Biochemist: The site on this DinB-like domain-containing protein from Bacillaceae mixes greasy helical surface, charged side chains and a proline-rich loop. How does a minibinder cover the nonpolar parts while compensating the polar groups for the water they lose?

The target sequence is: MALSHLQEIRSELFDTIEGLSDQQLNEIPAFGGWSIAQVLFHVHQVEMYFITLAQQALEGASEAVKDIDLSKVPDRTVKAKSPIDPPTEPKSREELVSRLNHSRGKVIAFLNGTDPAVLSEKSAKHPVFGRLNLKQTIEFIGGHEKRHIGQIEEIRKNLIAI

The starting binder, 86 residues long, is: SEKIIKILKFILKLLDDDDPEGFLYFIYFQMANILEMIEKKEEKSESDKEIARIARYLIEGIKNQSMSNEELKEYVKKALEIAENS

Backbone model:
């Protein structure tokens, strides 16, 4: 996944929360489940998890694997884990944006600092898909984020808060 | 084992550099990996049993949001000390 595509997805994510107050971000929707703030924190945690796996894999032995089909990433990701709920304490927009910028900054630095050939030669173990090369490990980050953009849009339509 | 020690050292390095709350998924899955490694052993030492106990404690503490950042680091350090001294 190209770096420019990741930045487009992140811009789309921030567009989904434009104009929302901190109260609206932290409101549990009428249909239950996570608040928008909890979804954003989860996106950050998953991004941190996979970038950490990718960084760790750079220090390990090369194990090249073939590309796999990631088209069902949102469904498989939801089914496999969230073993951990996001924090239930309210989070400000400022903190959430800061965290998302931080984890994206790690992905950008990784892509800029890693030879593209290494992305194909090394792999990390995904809890659901098994071993993914590092290129697809990064592609998963983007695909997962895109799924949650749709979730946030649904929550936004059902907000009660003033 | 050397593999468990490497995992625990890597986690401690991450905890020194960033907010542990961002790494909870990584720590969770690494504790699960450690448990799997220990469970596959035919003979488990007392150190293995104690490390497994700590790993389960960390997993449950993370899932239940019942563990402070200080406690998380403290228990990872304890597991490392046990692994290094066995």
């Amino acid at each position: 996944m190209a770096l420019s595509h990741l930045q487009e997805i992140r811009s789309e994510l921030f567009d989904t929360i434009e104009g929302l107050s901190d109260q609206q971000l932290n409101e549990i929707p009428a249909f239950g489940g996570w608040s928008i703030a909890q979804v954003l924190f989860h996106v950050h945690q998953v991004e941190m998890y996979f970038i950490t796996l990718a960084q760790q894999a750079l220090e390990g032995a090369s194990e090249a694997v073939k590309d796999i089909d990631l088209s069902k990433v949102p469904d498989r990701t939801v089914k496999a884990k969230s073993p951990i709920d996001p924090p239930t304490e309210p989070k400000s927009r400022e903190e959430l944006v800061s965290r998302l910028n931080h984890s994206r900054g790690k992905v950008i630095a990784f892509l800029n600092g890693t030879d593209p050939a290494v992305l194909s030669e090394k792999s990390a173990k995904h809890p659901v898909f098994g071993r993914l090369n590092l290129k697809q490990t990064i592609e998963f980050i983007g695909g997962h984020e895109k799924r949650h953009i749709g979730q946030i849009e649904e929550i936004r339509k059902n907000l009660i808060a003033i | 084992s050397e593999k468990i020690i490497k995992i625990l050292k890597f986690i401690l390095k991450l905890l020194d550099d960033d907010d542990p709350e961002g790494f909870l998924y990584f720590i969770y899955f690494q504790m699960a990996n450690i448990l799997e490694m220990i469970e596959k052993k035919e003979e488990k030492s007392e150190s293995d049993k104690e490390i497994a106990r700590i790993a389960r404690y960390l997993i449950e503490g993370i899932k239940n949001q019942s563990m402070s950042n200080e406690e998380l680091k403290e228990y990872v350090k304890k597991a490392l000390e046990i692994a290094e001294n066995s």

Structural biologist: Every structure and binding outcome here is computed, not measured. Each candidate is made from the best design so far, the incumbent, and compared with it.

Biochemist: What does Gln65Glu do, in the loop after the binder's third helix?

Structural biologist: The predicted effect is negative. Gln65 hydrogen-bonds to the target's backbone at Asp85 and Pro86, whereas glutamate bonds to Thr88 instead. An amide can donate hydrogen bonds and a carboxylate cannot, which may matter beside exposed backbone carbonyls.

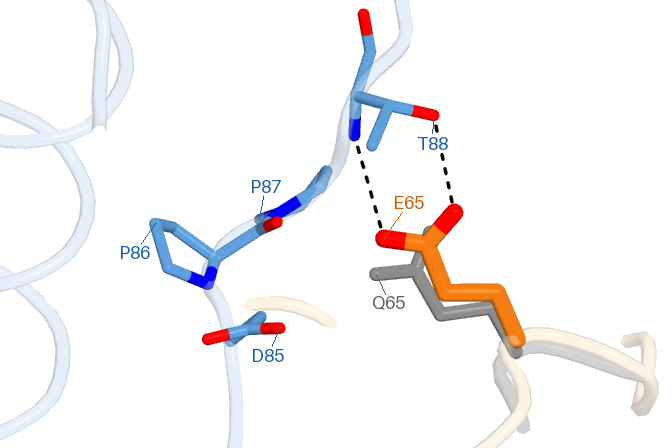
Gln65Glu near target Asp85, Pro86, Pro87 and Thr88, with the old side chain gray, the new one orange and target residues blue. Each close-up shows one of several predicted models, with close polar atoms joined by dashes; the text follows the consensus of the predictions, so the two can differ.

Biochemist: And Lys63Ile, in the third helix?

Structural biologist: Its predicted effect is neutral. Both side chains merely graze target Pro83, so the added hydrophobicity probably buries little.

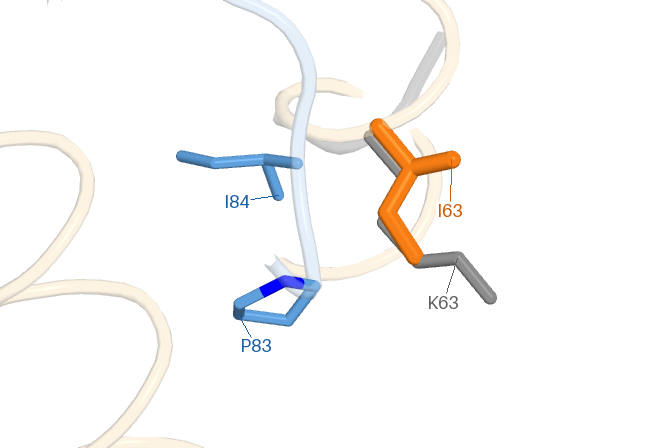
Lys63Ile beside target Pro83 and Ile84.

Biochemist: What about Asp19Glu, in the loop before the second helix?

Structural biologist: The effect is predicted to be neutral. The longer acid keeps the salt bridge to target Arg99 and adds a hydrogen bond to His102. Binder Glu21, however, loses contact with target Phe41 and Gln45, perhaps offsetting that gain.

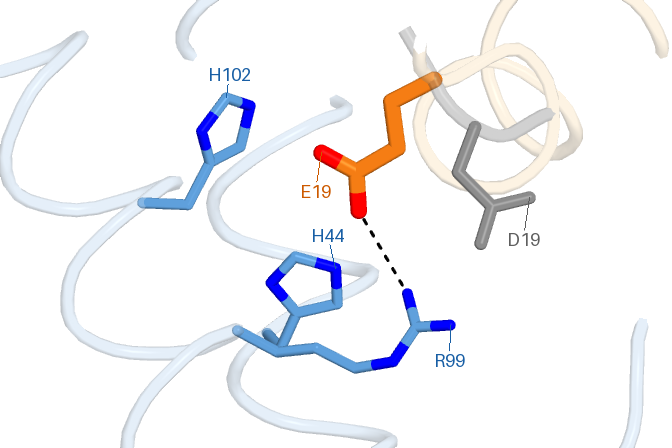
Asp19Glu with target His44, Arg99 and His102.

Biochemist: Suppose Asp19Ala is combined with Gln30His, in the second helix.

Structural biologist: The predicted effect is strongly negative. Alanine cannot form the salt bridge to target Arg99, and binder Glu21 loses its own to target Lys91. Binder residue 30 only brushes the target either way. Lost charge pairing is the likelier cause, though the mutations are not separated.

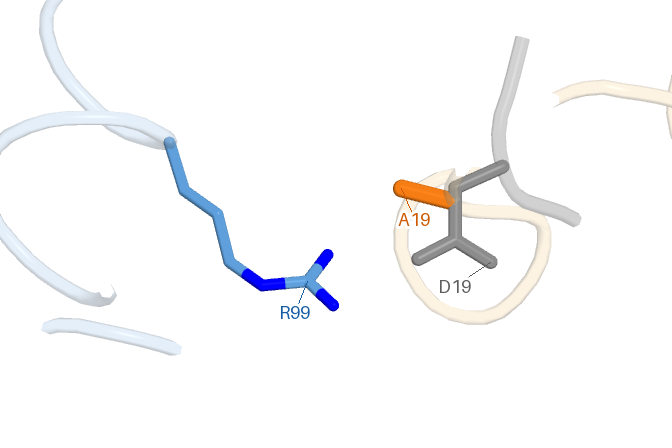
Asp19Ala beside target Arg99.

Biochemist: How does Phe29Tyr fare, in the second helix?

Structural biologist: It has a neutral predicted effect. Both rings lie against target Tyr49, Pro83 and Pro127, and the hydroxyl finds no steady hydrogen-bond partner there.

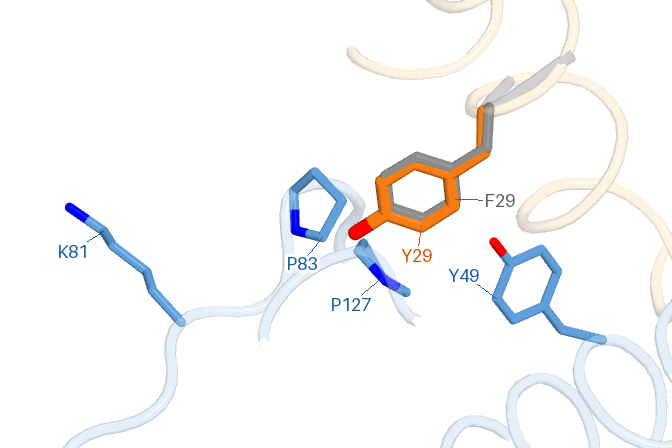
Phe29Tyr among target Tyr49, Lys81, Pro83 and Pro127.

Biochemist: What happens with Tyr25Arg and Tyr28Arg together, on that same helix?

Structural biologist: For the pair, the predicted effect is negative. Tyr25 nestles among target His42, Gln45, Val46, Tyr49 and Ile84. Arginine there hydrogen-bonds to the target's loop backbone but loses His42 and Val46, while Arg28 keeps target Pro83 and gives up Ile84. Flexible, charged chains probably cover this surface less well than rings, but either mutation could be responsible.

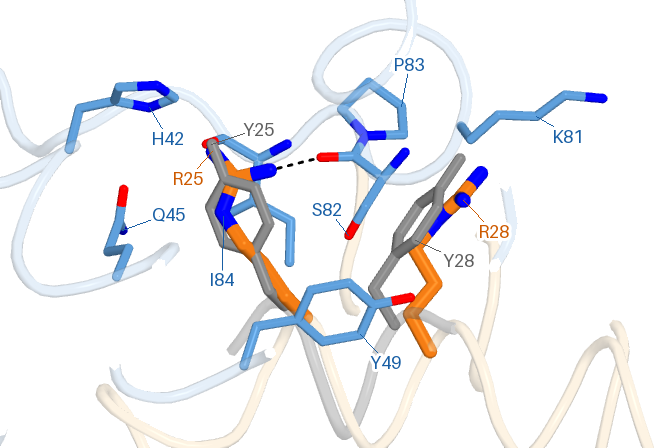
Tyr25Arg and Tyr28Arg with target His42, Gln45, Tyr49, Ser82, Pro83 and Ile84.

Biochemist: And Gly22Ser with Asn33Leu, also in the second helix?

Structural biologist: The predicted effect is positive, making this candidate the incumbent. Glycine hardly engages the target, whereas Ser22 hydrogen-bonds to its His44 and Arg99 and rests against His44 and Met48. A small hydroxyl seems to fill a polar gap. Binder residue 33 has no lasting target contact, but leucine could stabilize the helix, so serine cannot take sole credit.

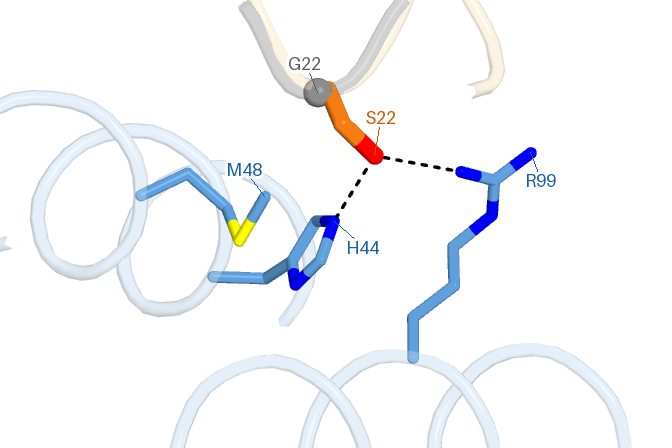
Gly22Ser with target His44, Met48 and Arg99.

Biochemist: What does Lys63Trp do?

Structural biologist: Here the predicted effect is negative. In the new incumbent, Lys63 leans on target Ile84. Tryptophan trades that for a hydrogen bond to the Pro83 backbone, while binder Tyr25 loses target Pro83 and binder Gln65 loses Pro86 and Pro87. The bulky indole may disturb its neighbours' fit against the loop.

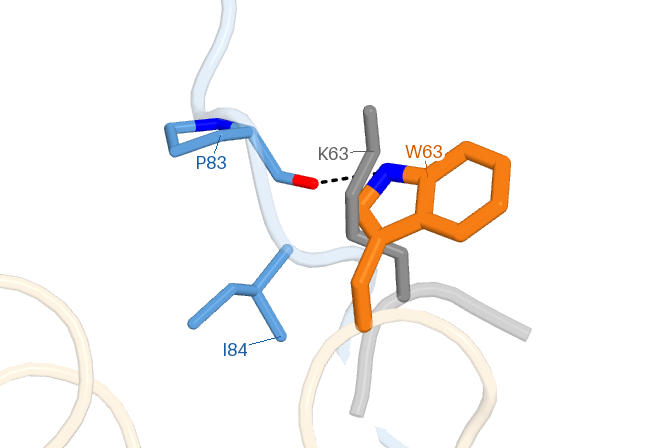
Lys63Trp beside target Pro83 and Ile84.

Biochemist: And Phe10Ala, in the first helix?

Structural biologist: Neutral is the predicted effect. The ring covers target Thr52 and Gln56, while alanine only skims Gln56. That packing apparently contributes little.

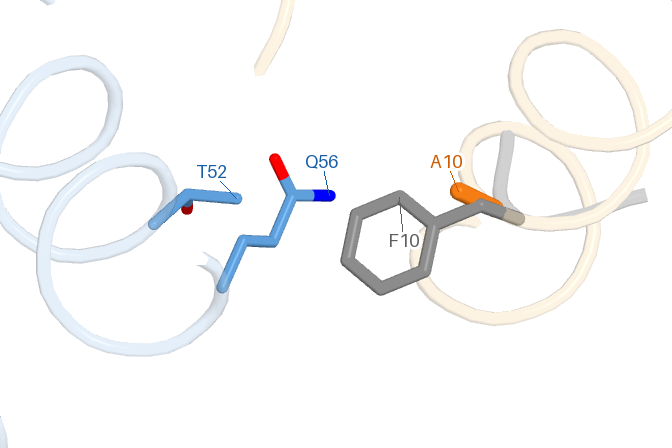
Phe10Ala near target Thr52 and Gln56.

Biochemist: What about Tyr28Phe?

Structural biologist: This mutation is also predicted to have a neutral effect. Phenylalanine keeps the packing against target Pro83 and Ile84, suggesting that the hydroxyl is dispensable.

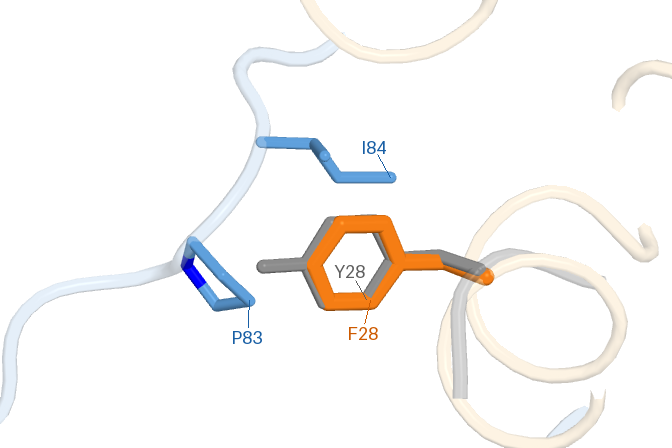
Tyr28Phe beside target Pro83 and Ile84.

Biochemist: How about Glu21Tyr with Phe29Lys, both in the second helix?

Structural biologist: Together they have a large negative predicted effect. Glu21 forms salt bridges with target Lys91 and Arg99 and a backbone hydrogen bond involving Gln45. Tyrosine simply lies against Phe41 and Arg99. Lys29 keeps target Tyr49 but loses Pro83 and Pro127. Charge pairing and nonpolar cover vanish together, so the blame cannot be divided.

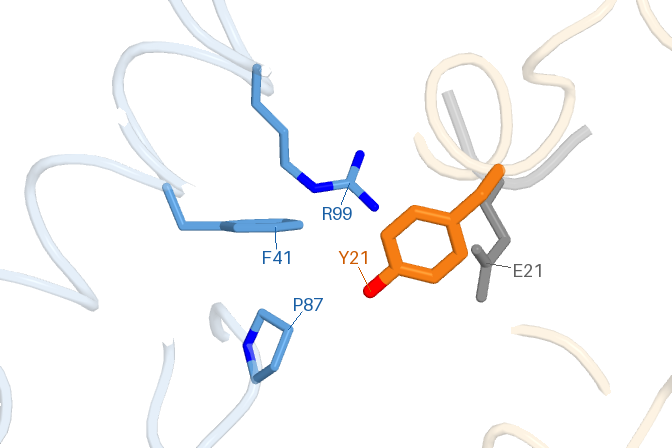
Glu21Tyr near target Phe41, Pro87 and Arg99, with the old binder superimposed on the new pose.

Biochemist: And Phe29Ser with Ile51Leu, in the third helix?

Structural biologist: The effect comes out negative in the prediction. Ser29 retains target Tyr49 but reaches neither Pro83 nor Pro127, plausibly leaving nonpolar surface uncovered. Binder residue 51 stays clear of the target, though it could influence the binder's own packing.

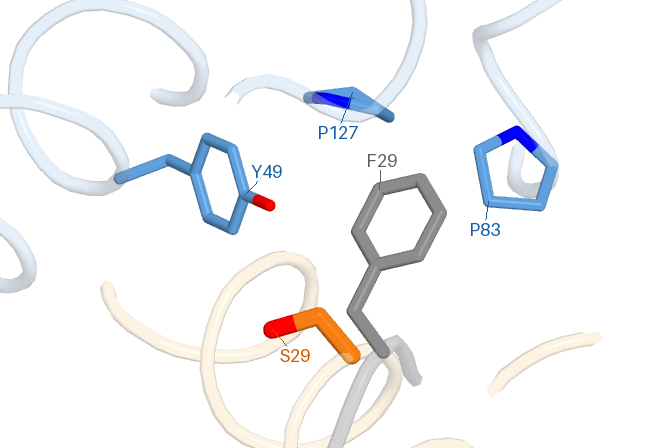
Phe29Ser with target Tyr49, Pro83 and Pro127.

Biochemist: What does Phe29Met do?

Structural biologist: Its predicted effect is positive, and it joins Ser22 and Leu33 in the incumbent. Methionine holds target Tyr49 and Pro127 but releases Pro83, and binder Tyr25 loses its hydrogen bonds to target His42 and Ser82. These contacts do not explain the gain, though a flexible nonpolar chain may fit more comfortably. Phenylalanine, tyrosine and methionine all reach Pro127, whereas lysine and serine do not.

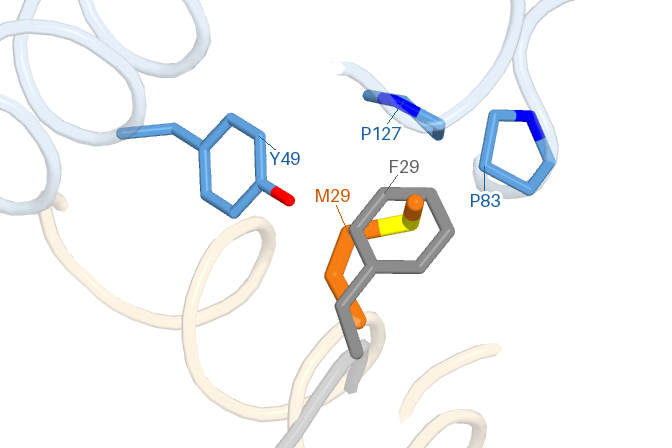
Phe29Met with target Tyr49, Pro83 and Pro127.

Biochemist: And Phe23Tyr, in the second helix?

Structural biologist: A negative effect is predicted. Tyrosine keeps the contact with target Met48 and adds Thr52, while binder Tyr25 slips off target Gln45. The contacts offer no clear explanation, but the hydroxyl may shed water without gaining a partner.

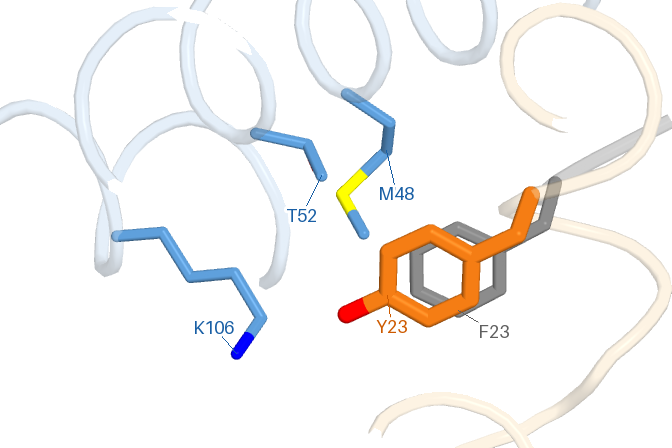
Phe23Tyr with target Met48, Thr52 and Lys106.

Biochemist: What about Gln65Lys?

Structural biologist: The predicted effect is strongly negative. In the incumbent, Gln65 hydrogen-bonds to target Pro86 and Thr88 and rests on Pro87. Lysine exchanges all that for a salt bridge to Glu89, and binder Glu21 loses target Phe41, Gln45 and Lys91. With glutamate also unfavorable, this loop seems to prefer a neutral amide that both donates and accepts hydrogen bonds.

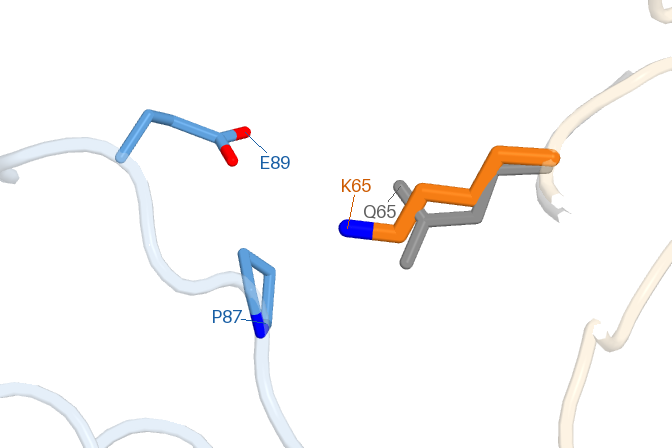
Gln65Lys near target Pro87 and Glu89, with the old binder superimposed on the new pose.

Biochemist: And Lys49Leu, in the binder's third helix?

Structural biologist: The prediction shows a neutral effect. Neither side chain makes steady contact with the target.

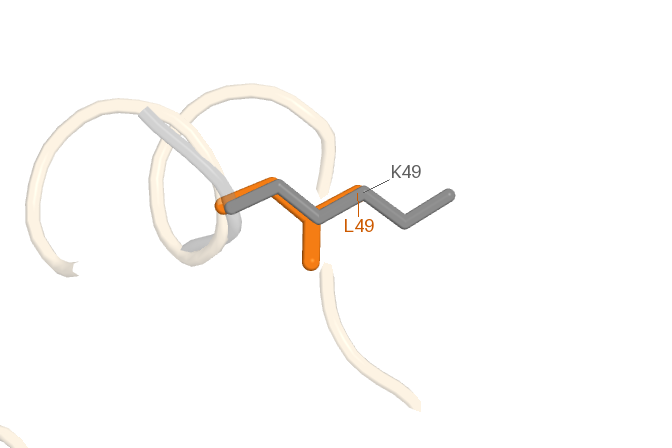
Lys49Leu, with no target residue close enough to be drawn.

Biochemist: What if Lys3Glu, in the first helix, accompanies Gln65Lys?

Structural biologist: The combined predicted effect is strongly negative. Binder residue 3 lies away from the interface. Lys65 only brushes target Pro87 and Glu89, the glutamine's hydrogen bonds are gone, and binder Glu21 again loses target Gln45 and Lys91. Gln65Lys does comparable harm alone, so it probably accounts for this.

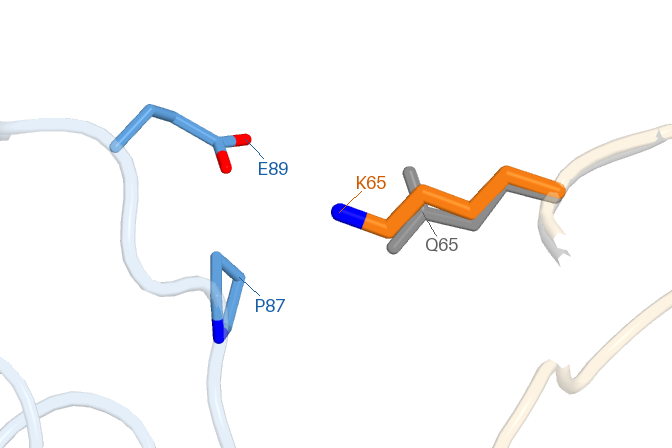
Gln65Lys beside target Pro87 and Glu89, with the old binder overlaid on the new pose.

Biochemist: How does Glu36Asn fare, in the second helix?

Structural biologist: The predicted effect is neutral. Glutamate only fleetingly meets target Lys125, so asparagine has little to lose by missing it.

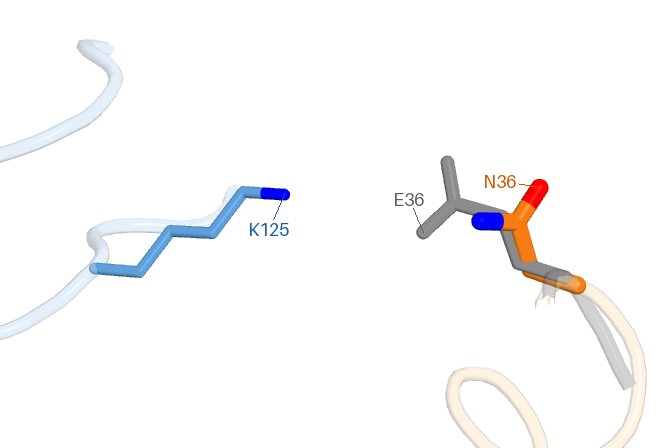
Glu36Asn near target Lys125.

Biochemist: Which design comes out best overall?

Structural biologist: The incumbent carrying Gly22Ser, Phe29Met and Asn33Leu. It is predicted to bind far better than the starting design, and its interface is modelled with confidence.

Its sequence is: SEKIIKILKFILKLLDDDDPESFLYFIYMQMALILEMIEKKEEKSESDKEIARIARYLIEGIKNQSMSNEELKEYVKKALEIAENS

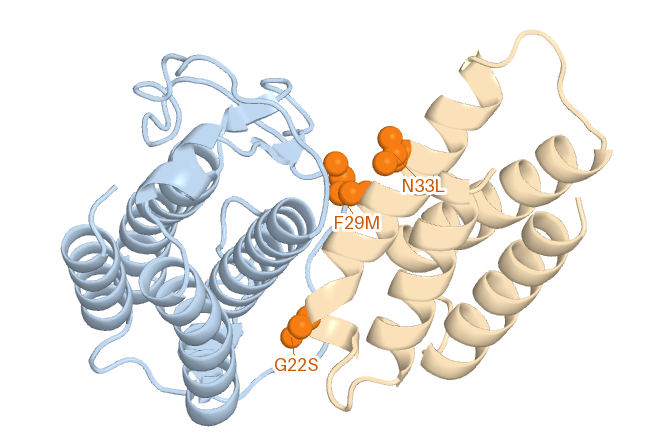
The whole final complex, with the target pale blue, the binder pale orange and side chains that differ from the start as orange spheres.

Biochemist: So what does this target want from a binder?

Structural biologist: The predictions favor a second helix with polar anchors at one end and nonpolar cover along its length. That means acids at binder positions 19 and 21, facing target Arg99 and Lys91, and a small hydroxyl at 22, beside His44 and Arg99. Rings at binder 25 and 28 cover target Pro83 and Ile84. Support for these choices comes largely from paired mutations.

Binder position 29 does best with methionine against target Tyr49 and Pro127, position 23 with phenylalanine against Met48, and position 65 with glutamine along the Pro86 to Thr88 loop. Binder Phe26 and Ile62 also pack into the interface but are untested, while positions 10, 36 and 49 tolerate the changes tried.

The predictions argue against either charge at binder 65, tryptophan at 63 and tyrosine at 23. Less certainly, they disfavor removing the acids, putting arginines at 25 and 28, or placing a short polar or charged side chain at 29.